# Redesigning a minibinder against a bacterial coiled-coil protein

The target was a coiled coil domain-containing protein from Pseudomonadota: MTTRNEYIEQLKSHLDQWNTDLAKWEEKVRLVQTDMRIDYEMQLEVLRKQREKGTAKLKELEASGGDAWKELTAGTDAAWAAMREAFDRAASHFQK

The starting minibinder had 91 residues: SRRLSREERRRRREQIRQIEREGEEARREMQRELRSPDGSPEERLRRAMERMEERAREAMEEVDPDFHEFVIIKFSIDGYIVILEYQIELS

Computed backbone of the complex, before any changes:
Amino acid sequence: MTTRNEYIEQLKSHLDQWNTDLAKWEEKVRLVQTDMRIDYEMQLEVLRKQREKGTAKLKELEASGGDAWKELTAGTDAAWAAMREAFDRAASHFQK
Amino acid sequence: SRRLSREERRRRREQIRQIEREGEEARREMQRELRSPDGSPEERLRRAMERMEERAREAMEEVDPDFHEFVIIKFSIDGYIVILEYQIELS
Repeated sequence: MTTRNEYIEQLKSHLDQWNTDLAKWEEKVRLVQTDMRIDYEMQLEVLRKQREKGTAKLKELEASGGDAWKELTAGTDAAWAAMREAFDRAASHFQK
Repeated sequence: SRRLSREERRRRREQIRQIEREGEEARREMQRELRSPDGSPEERLRRAMERMEERAREAMEEVDPDFHEFVIIKFSIDGYIVILEYQIELS
């Protein structure tokens, strides 16, 4: 059975994955021409703001101390797996 | 050509704003699903995630293909935020 600490660490790992993916994208943005760079900077700013919101919410959940996470663990695992799969598919398309 | 016309640049900026609006709408739909009286919290979560994924696919169909990675990342983080909010609400 997953402990609360293990569950929180799983949620943190998802944020770490987004941070890694955005860092890779930031590097690619530096390699594009000025016109496209402005486009990608707009996109990056949107994503950075959302990542900040996600980080703040995770800290809020971590501080909450409740037991509701136990009832959602299986459903949450499935949801995260689906999101990771969708993201991985998108990343593979970017390689082309 | 790497250079975009003024009209093409305007259209691309409009697509970015459209993606932001659709993500906000998708978040609201997900929140409504999670607050539905039907089903267990786990079933409601599953339905909400399925709807978010559908909305991401619909958004990708409406924009240039090179925005697809942006859509996927954006909507994934949006879903993450909603799920966390839901768990805090249940706490």

The site was a largely hydrophobic groove between target helices, lined by Trp18, Trp25, Leu47, Leu61, Leu72 and Phe87. The binder's third helix ran along it, while its first helix met target Asp35 to Val46 and its second met the area around target Gly75.

All structures and binding effects here are computational calls from a structure prediction model, not measurements.

## Step 1: K74F and I77T

K74F with I77T appeared strongly detrimental to predicted binding, so the starting design stayed. Unlike the lysine, binder Phe74 missed target Leu47, while Thr77 kept target Trp18 but lost Gln50. A small, polar threonine may fill this groove poorly, although either replacement could have been responsible.

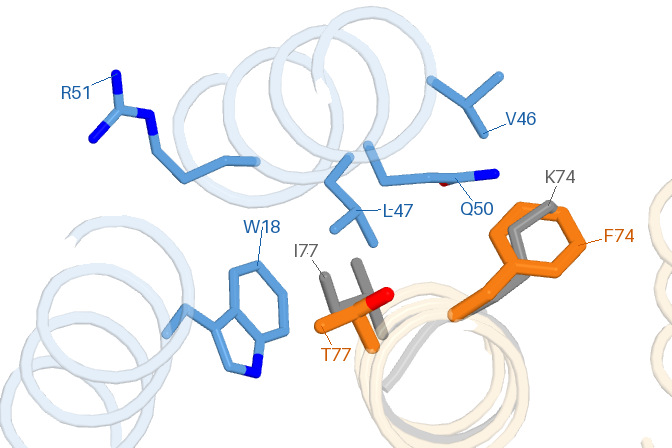
K74F and I77T (old side chains gray, new orange) with target Trp18, Val46, Leu47 and Gln50 (blue). Each close-up shows one of several predicted models, with close polar atoms joined by dashes; some don't hold up in repeat predictions, and the text doesn't count them.

## Step 2: I73L and G79E

Per the model, binding after I73L and G79E moved sharply upward, and both were carried forward. Binder Leu73 kept isoleucine's contacts with target Trp25, Leu47 and Phe87 and added Ala86. Binder Glu79 only grazed target Ala79, where glycine had no steady contact. Leucine may fit the pocket better, and both new residues favor helices more than the old ones, so the credit cannot be assigned.

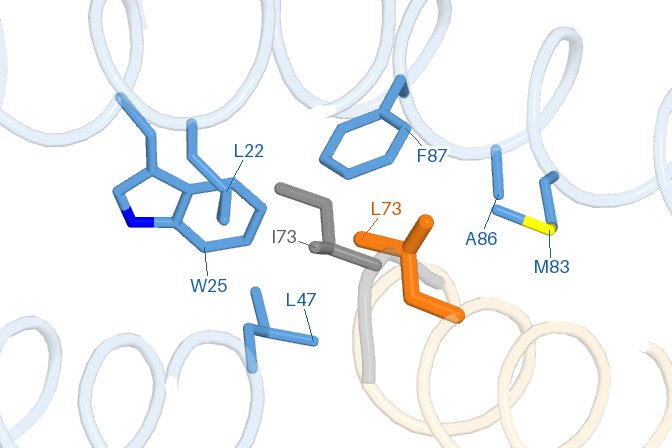
I73L among target Trp25, Leu47, Ala86 and Phe87.

## Step 3: I72R and E79G

Swapped into the best design so far, I72R and E79G severely impaired predicted binding and were dropped. Binder Ile72 had rested on target Ala86, whereas arginine put a positive charge near target Arg89. That repulsion probably hurt, and restoring the binder's flexible Gly79 may have loosened the helix.

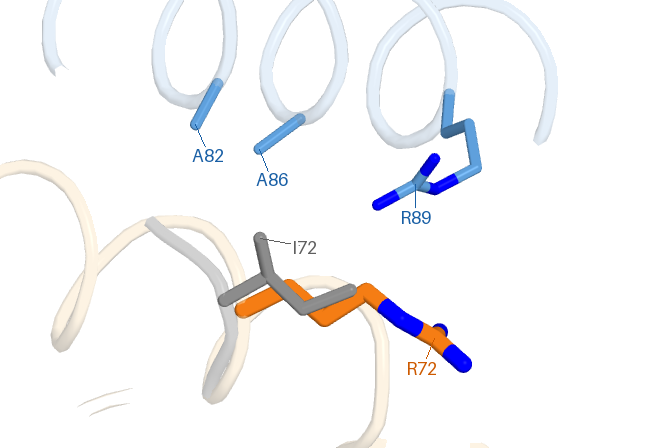
I72R beside target Ala82, Ala86 and Arg89.

## Step 4: R27K and D78F

R27K with D78F looked highly damaging to modelled binding and was rejected. Binder Arg27 had sat near target Lys53, and Asp78 had hydrogen-bonded to target Gln50, which a phenylalanine side chain cannot do. The variant could not be placed reliably, leaving its new contacts unknown.

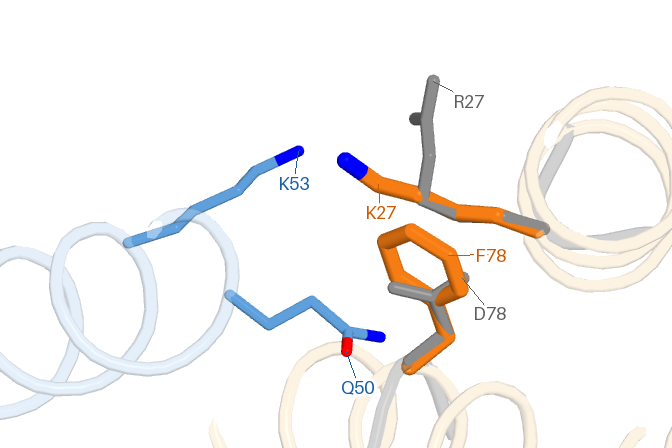
D78F and R27K, laid onto the earlier pose, with target Gln50 and Lys53.

## Step 5: R3N and F67H

Computed binding after R3N and F67H moved neither up nor down, and neither was kept. Binder position 3 remained marginal near target Asp35. Binder His67 only brushed target Gln43, which phenylalanine had leaned on, suggesting that this contact mattered little.

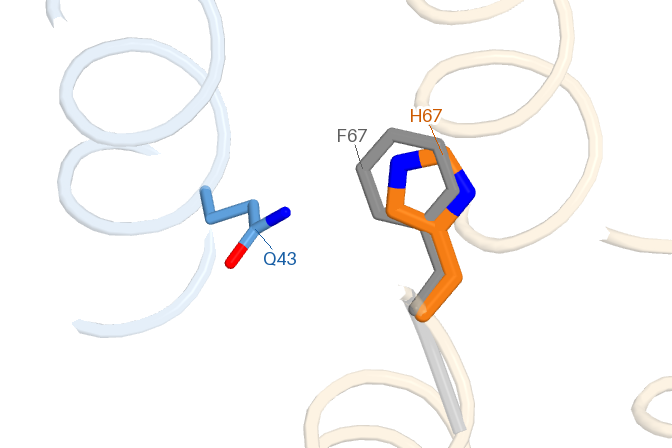
F67H next to target Gln43.

## Step 6: S76G and L90I

Introducing S76G and L90I greatly weakened predicted binding, so both were discarded. Binder Gly76 lost serine's contact with target Ala82, while Ile90 kept target Ala68 and added Leu72. The cost of a mid-helix glycine plausibly outweighed any extra packing.

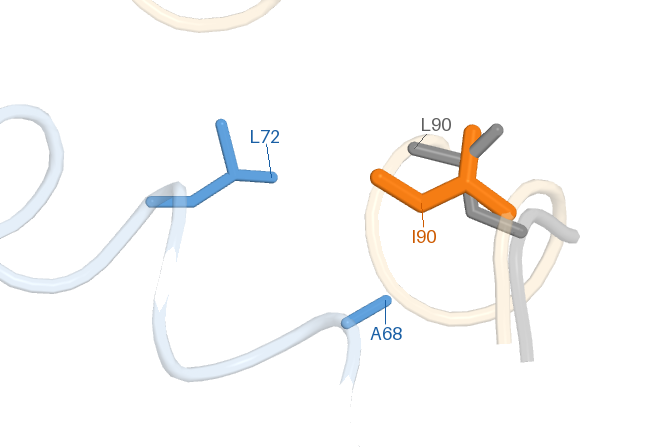
L90I with target Ala68 and Leu72.

## Step 7: I77Y and Q87K

I77Y with Q87K appeared very harmful to predicted binding and was dropped. Binder Tyr77 traded target Met83 for Leu15 and Arg51. Binder Lys87 still hydrogen-bonded to target Tyr7 and gained backbone bonds, but no longer packed against target Trp69 and Leu72. Burying a charge there, or crowding the groove with tyrosine, may have been costly.

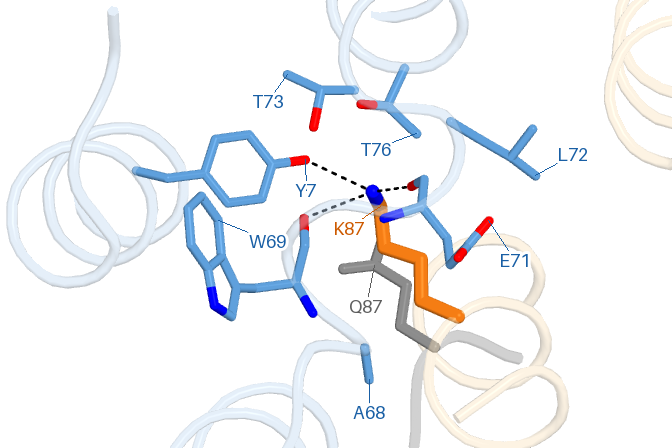
Q87K among target Tyr7, Trp69, Glu71 and Leu72.

## Step 8: R12I and Y86D

In the model, binding fell steeply after R12I and Y86D, and both were rejected. Binder Ile12 touched target Asp39 but could not replace arginine's salt bridge. Binder Asp86 hardly reached target Leu72, a nonpolar partner better suited to tyrosine's ring. The pose also shifted.

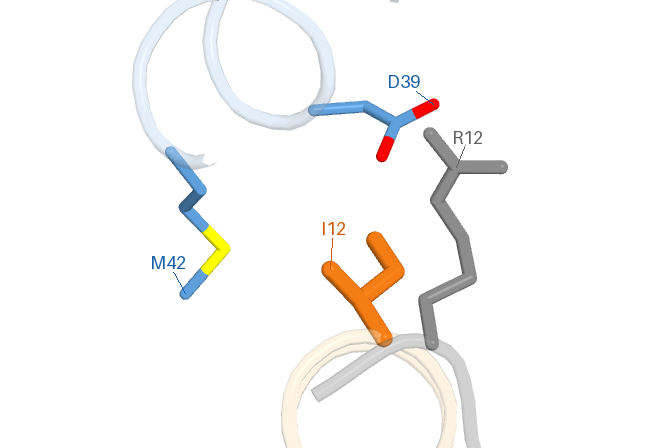
R12I near target Asp39 and Met42, with the old binder laid onto the new pose.

## Step 9: R10E and Y80F

Placed in the best design so far, R10E and Y80F impaired computed binding and were not kept. Binder position 10 had no steady contact either way. Binder Phe80 lost tyrosine's hydrogen bond to target His14 and exchanged packing against target His14 and Trp80 for Leu11 and Thr76. The hydroxyl may help position the ring.

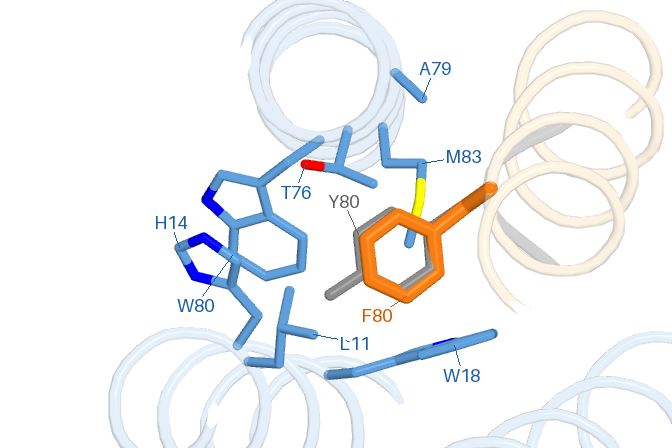
Y80F among target Leu11, His14, Thr76 and Trp80.

## Step 10: P41E and D78I

P41E with D78I looked strongly unfavorable for predicted binding and was discarded. Replacing a proline at the interface edge, binder Glu41 approached the like-charged target Glu71. Binder Ile78 lost the hydrogen bond to target Gln50. The pose shifted, and binder Arg12 lost its salt bridge.

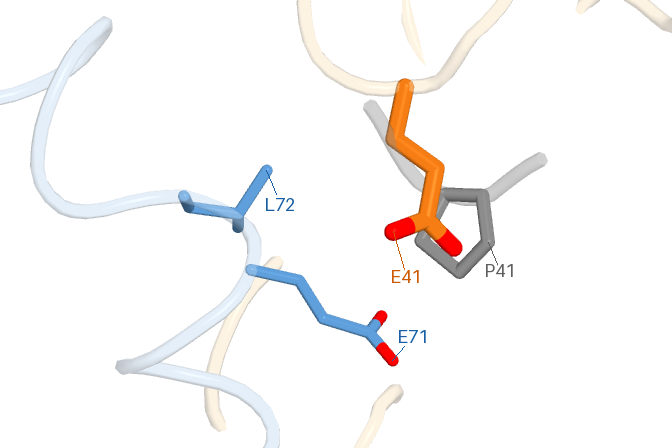
P41E beside target Glu71 and Leu72.

## Step 11: E79W and I83L

Modelled binding moved downward after E79W and I83L, so neither stayed. Binder Trp79 gained packing against target Ala79 and Met83, while position 83 left target Gly75 and Thr76 for Ala79. The added hydrophobic bulk apparently did not compensate for that rearrangement.

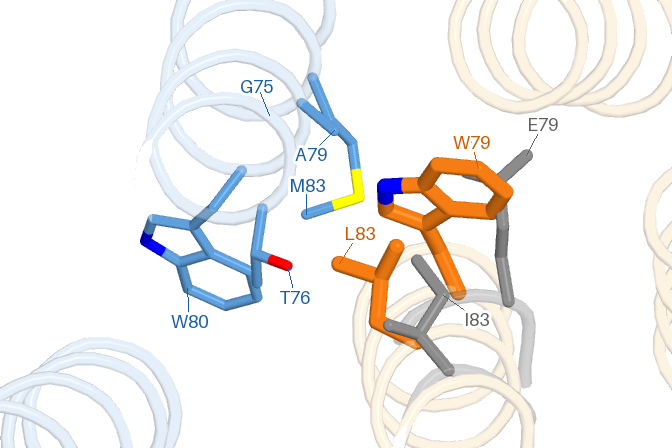
I83L and E79W with target Gly75, Thr76, Ala79 and Met83.

## Step 12: S1H and L84Q

Swapping in S1H and L84Q badly impaired predicted binding, and both were dropped. Binder His1 lost a faint contact with target Gln33. Binder Leu84 had lain against target Lys57, but in a shifted pose glutamine hydrogen-bonded to target Gln50 instead. A nonpolar side chain here probably helps hold the helix in register.

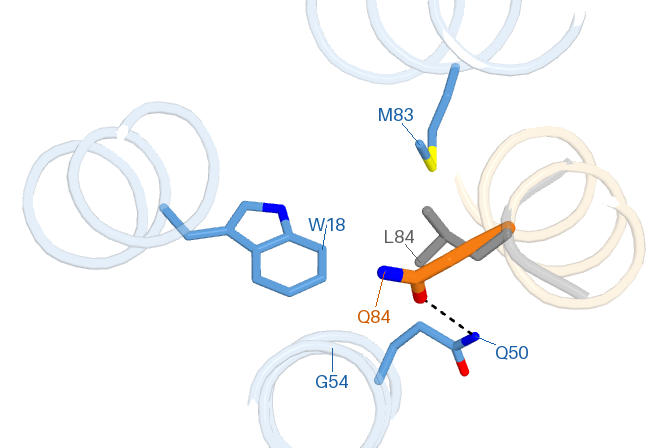
L84Q near target Gln50 and Met83, with the old binder laid onto the new pose.

## Step 13: Y86W and S91Q

Y86W with S91Q appeared detrimental to computed binding and was rejected. Binder Trp86 retained target Leu72, while Gln91 kept the hydrogen bond to target Ser64 and added contacts with Gly66 and Ala68. These contacts do not explain the decline.

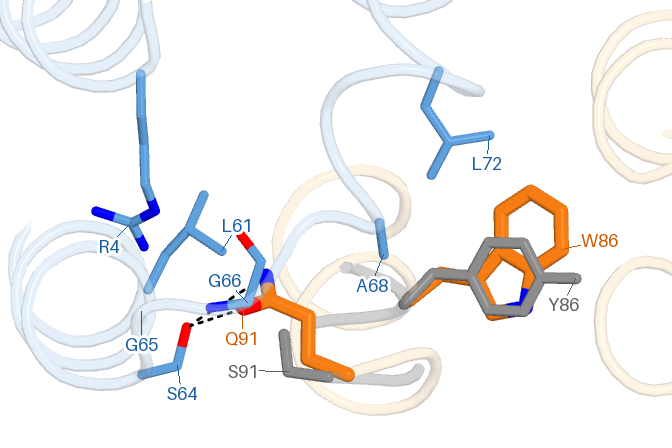
S91Q and Y86W with target Ser64, Gly66, Ala68 and Leu72.

## Step 14: S76H and Q87L

Per the model, binding declined after S76H and Q87L, and neither was kept. Binder position 76 switched from target Ala82 to Met83. Binder Leu87 kept target Leu61, Trp69 and Leu72 but lost both the packing and the hydrogen bond with Tyr7. That loss or histidine's bulk could have been responsible.

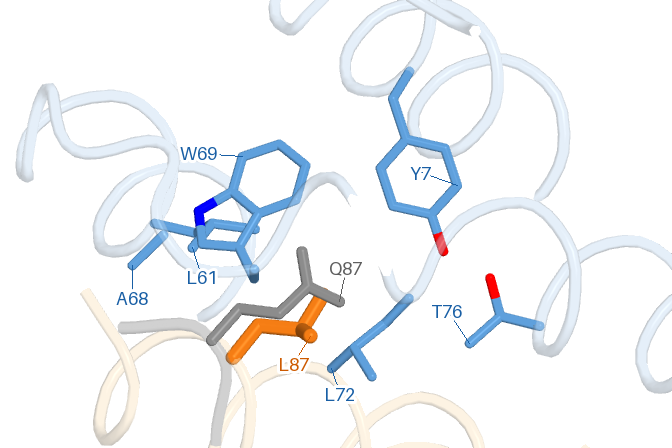
Q87L among target Tyr7, Leu61, Trp69 and Leu72.

## Step 15: E42A and Q87M

Swapped into the best design so far, E42A and Q87M boosted predicted binding, and both were carried forward. Binder position 42 still only skimmed target Glu71 and Leu72, though alanine may have eased charge repulsion. Binder Met87 gave up glutamine's hydrogen bond but packed against target Tyr7, Leu61, Trp69 and Leu72. Methionine seemed to suit this pocket, being uncharged unlike lysine and longer than leucine, but it was never tested alone.

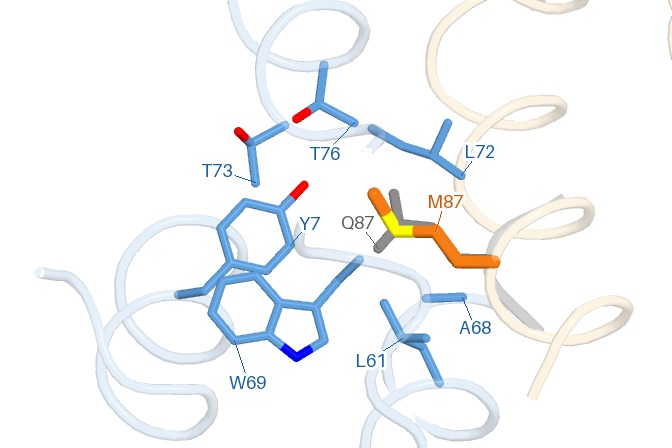
Q87M among target Tyr7, Leu61, Trp69 and Leu72.

## Step 16: F70E and E79A

F70E with E79A appeared severely detrimental to modelled binding and was dropped. Binder Phe70 had covered target Gln43, Val46 and Leu47, whereas glutamate met target Trp25 in a shifted pose. Binder Ala79 lost only a glancing contact, making the exchange of a ring for a charge the likelier cause.

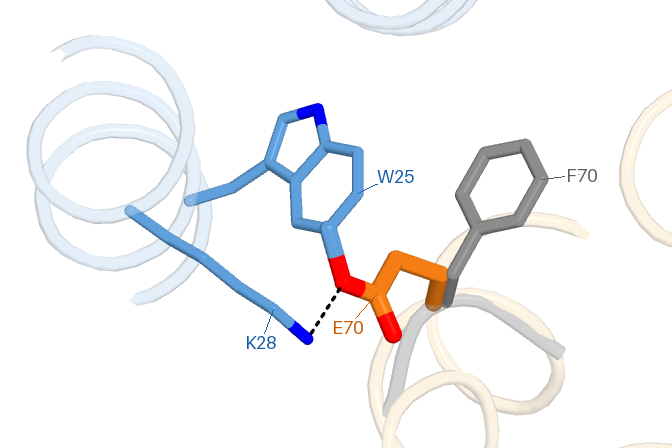
F70E near target Trp25 and Lys28, with the old binder laid onto the new pose.

## Step 17: R17K and L84P

Predicted binding plunged after R17K and L84P, and both were rejected. Binder Arg17 had only grazed target Met42, while Leu84 had contacted target Lys57. No reliable pose emerged, plausibly because proline disrupted the main binding helix.

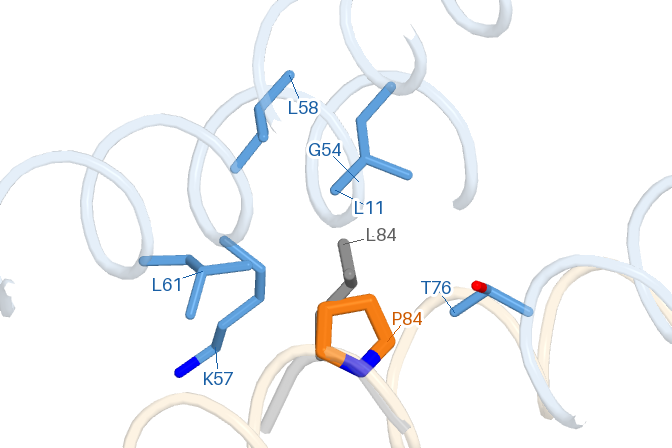
L84P, laid onto the earlier pose, with target Leu11, Lys57 and Leu58.

## Step 18: K74L and L90F

Introducing K74L and L90F weakened computed binding, so neither stayed. Binder Leu74 touched target Val46 and Gln50 but lost the backbone hydrogen bond to Gln50. Binder Phe90, like leucine, met only target Ala68. The lost bond offers a tentative explanation at best.

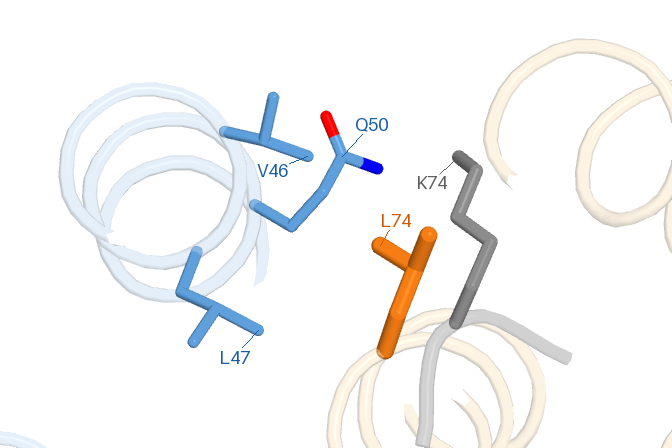
K74L beside target Val46, Leu47 and Gln50.

## The final design

The best design carried E42A, I73L, G79E and Q87M. Its interface was modelled confidently, and it was predicted to bind far better than the start.

Final sequence: SRRLSREERRRRREQIRQIEREGEEARREMQRELRSPDGSPAERLRRAMERMEERAREAMEEVDPDFHEFVILKFSIDEYIVILEYMIELS

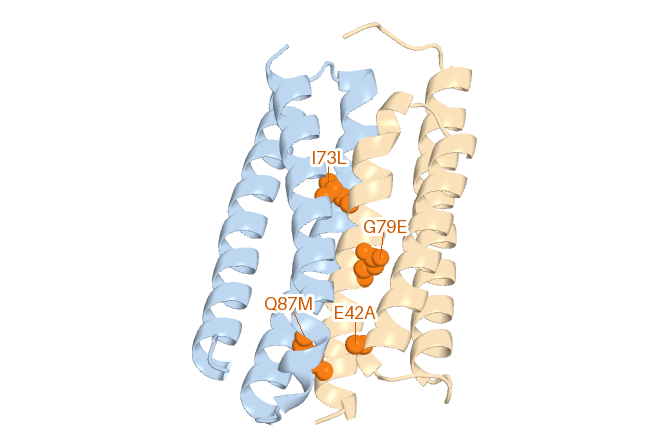
The final complex, with the target pale blue, the binder pale orange and the changed side chains as orange spheres.

## What this target wants

Because replacements came in pairs, single-position lessons remain inferences. The predictions favored an intact third helix presenting hydrophobic side chains to the groove: binder Phe70 and Leu73 around target Leu47, binder Ile77 against target Trp18, binder Leu84 along target Lys57, and binder Tyr86 and the long, uncharged Met87 around target Leu72.

They also favored keeping a few polar links, from binder Arg12 to target Asp39, binder Tyr80 to target His14, and binder Lys74 and Asp78 to target Gln50.

They disfavored glycine or proline within the third helix, polar or charged residues at its hydrophobic positions, and like charges near target Arg89 or Glu71. Larger side chains that added contacts did not reliably improve predicted binding.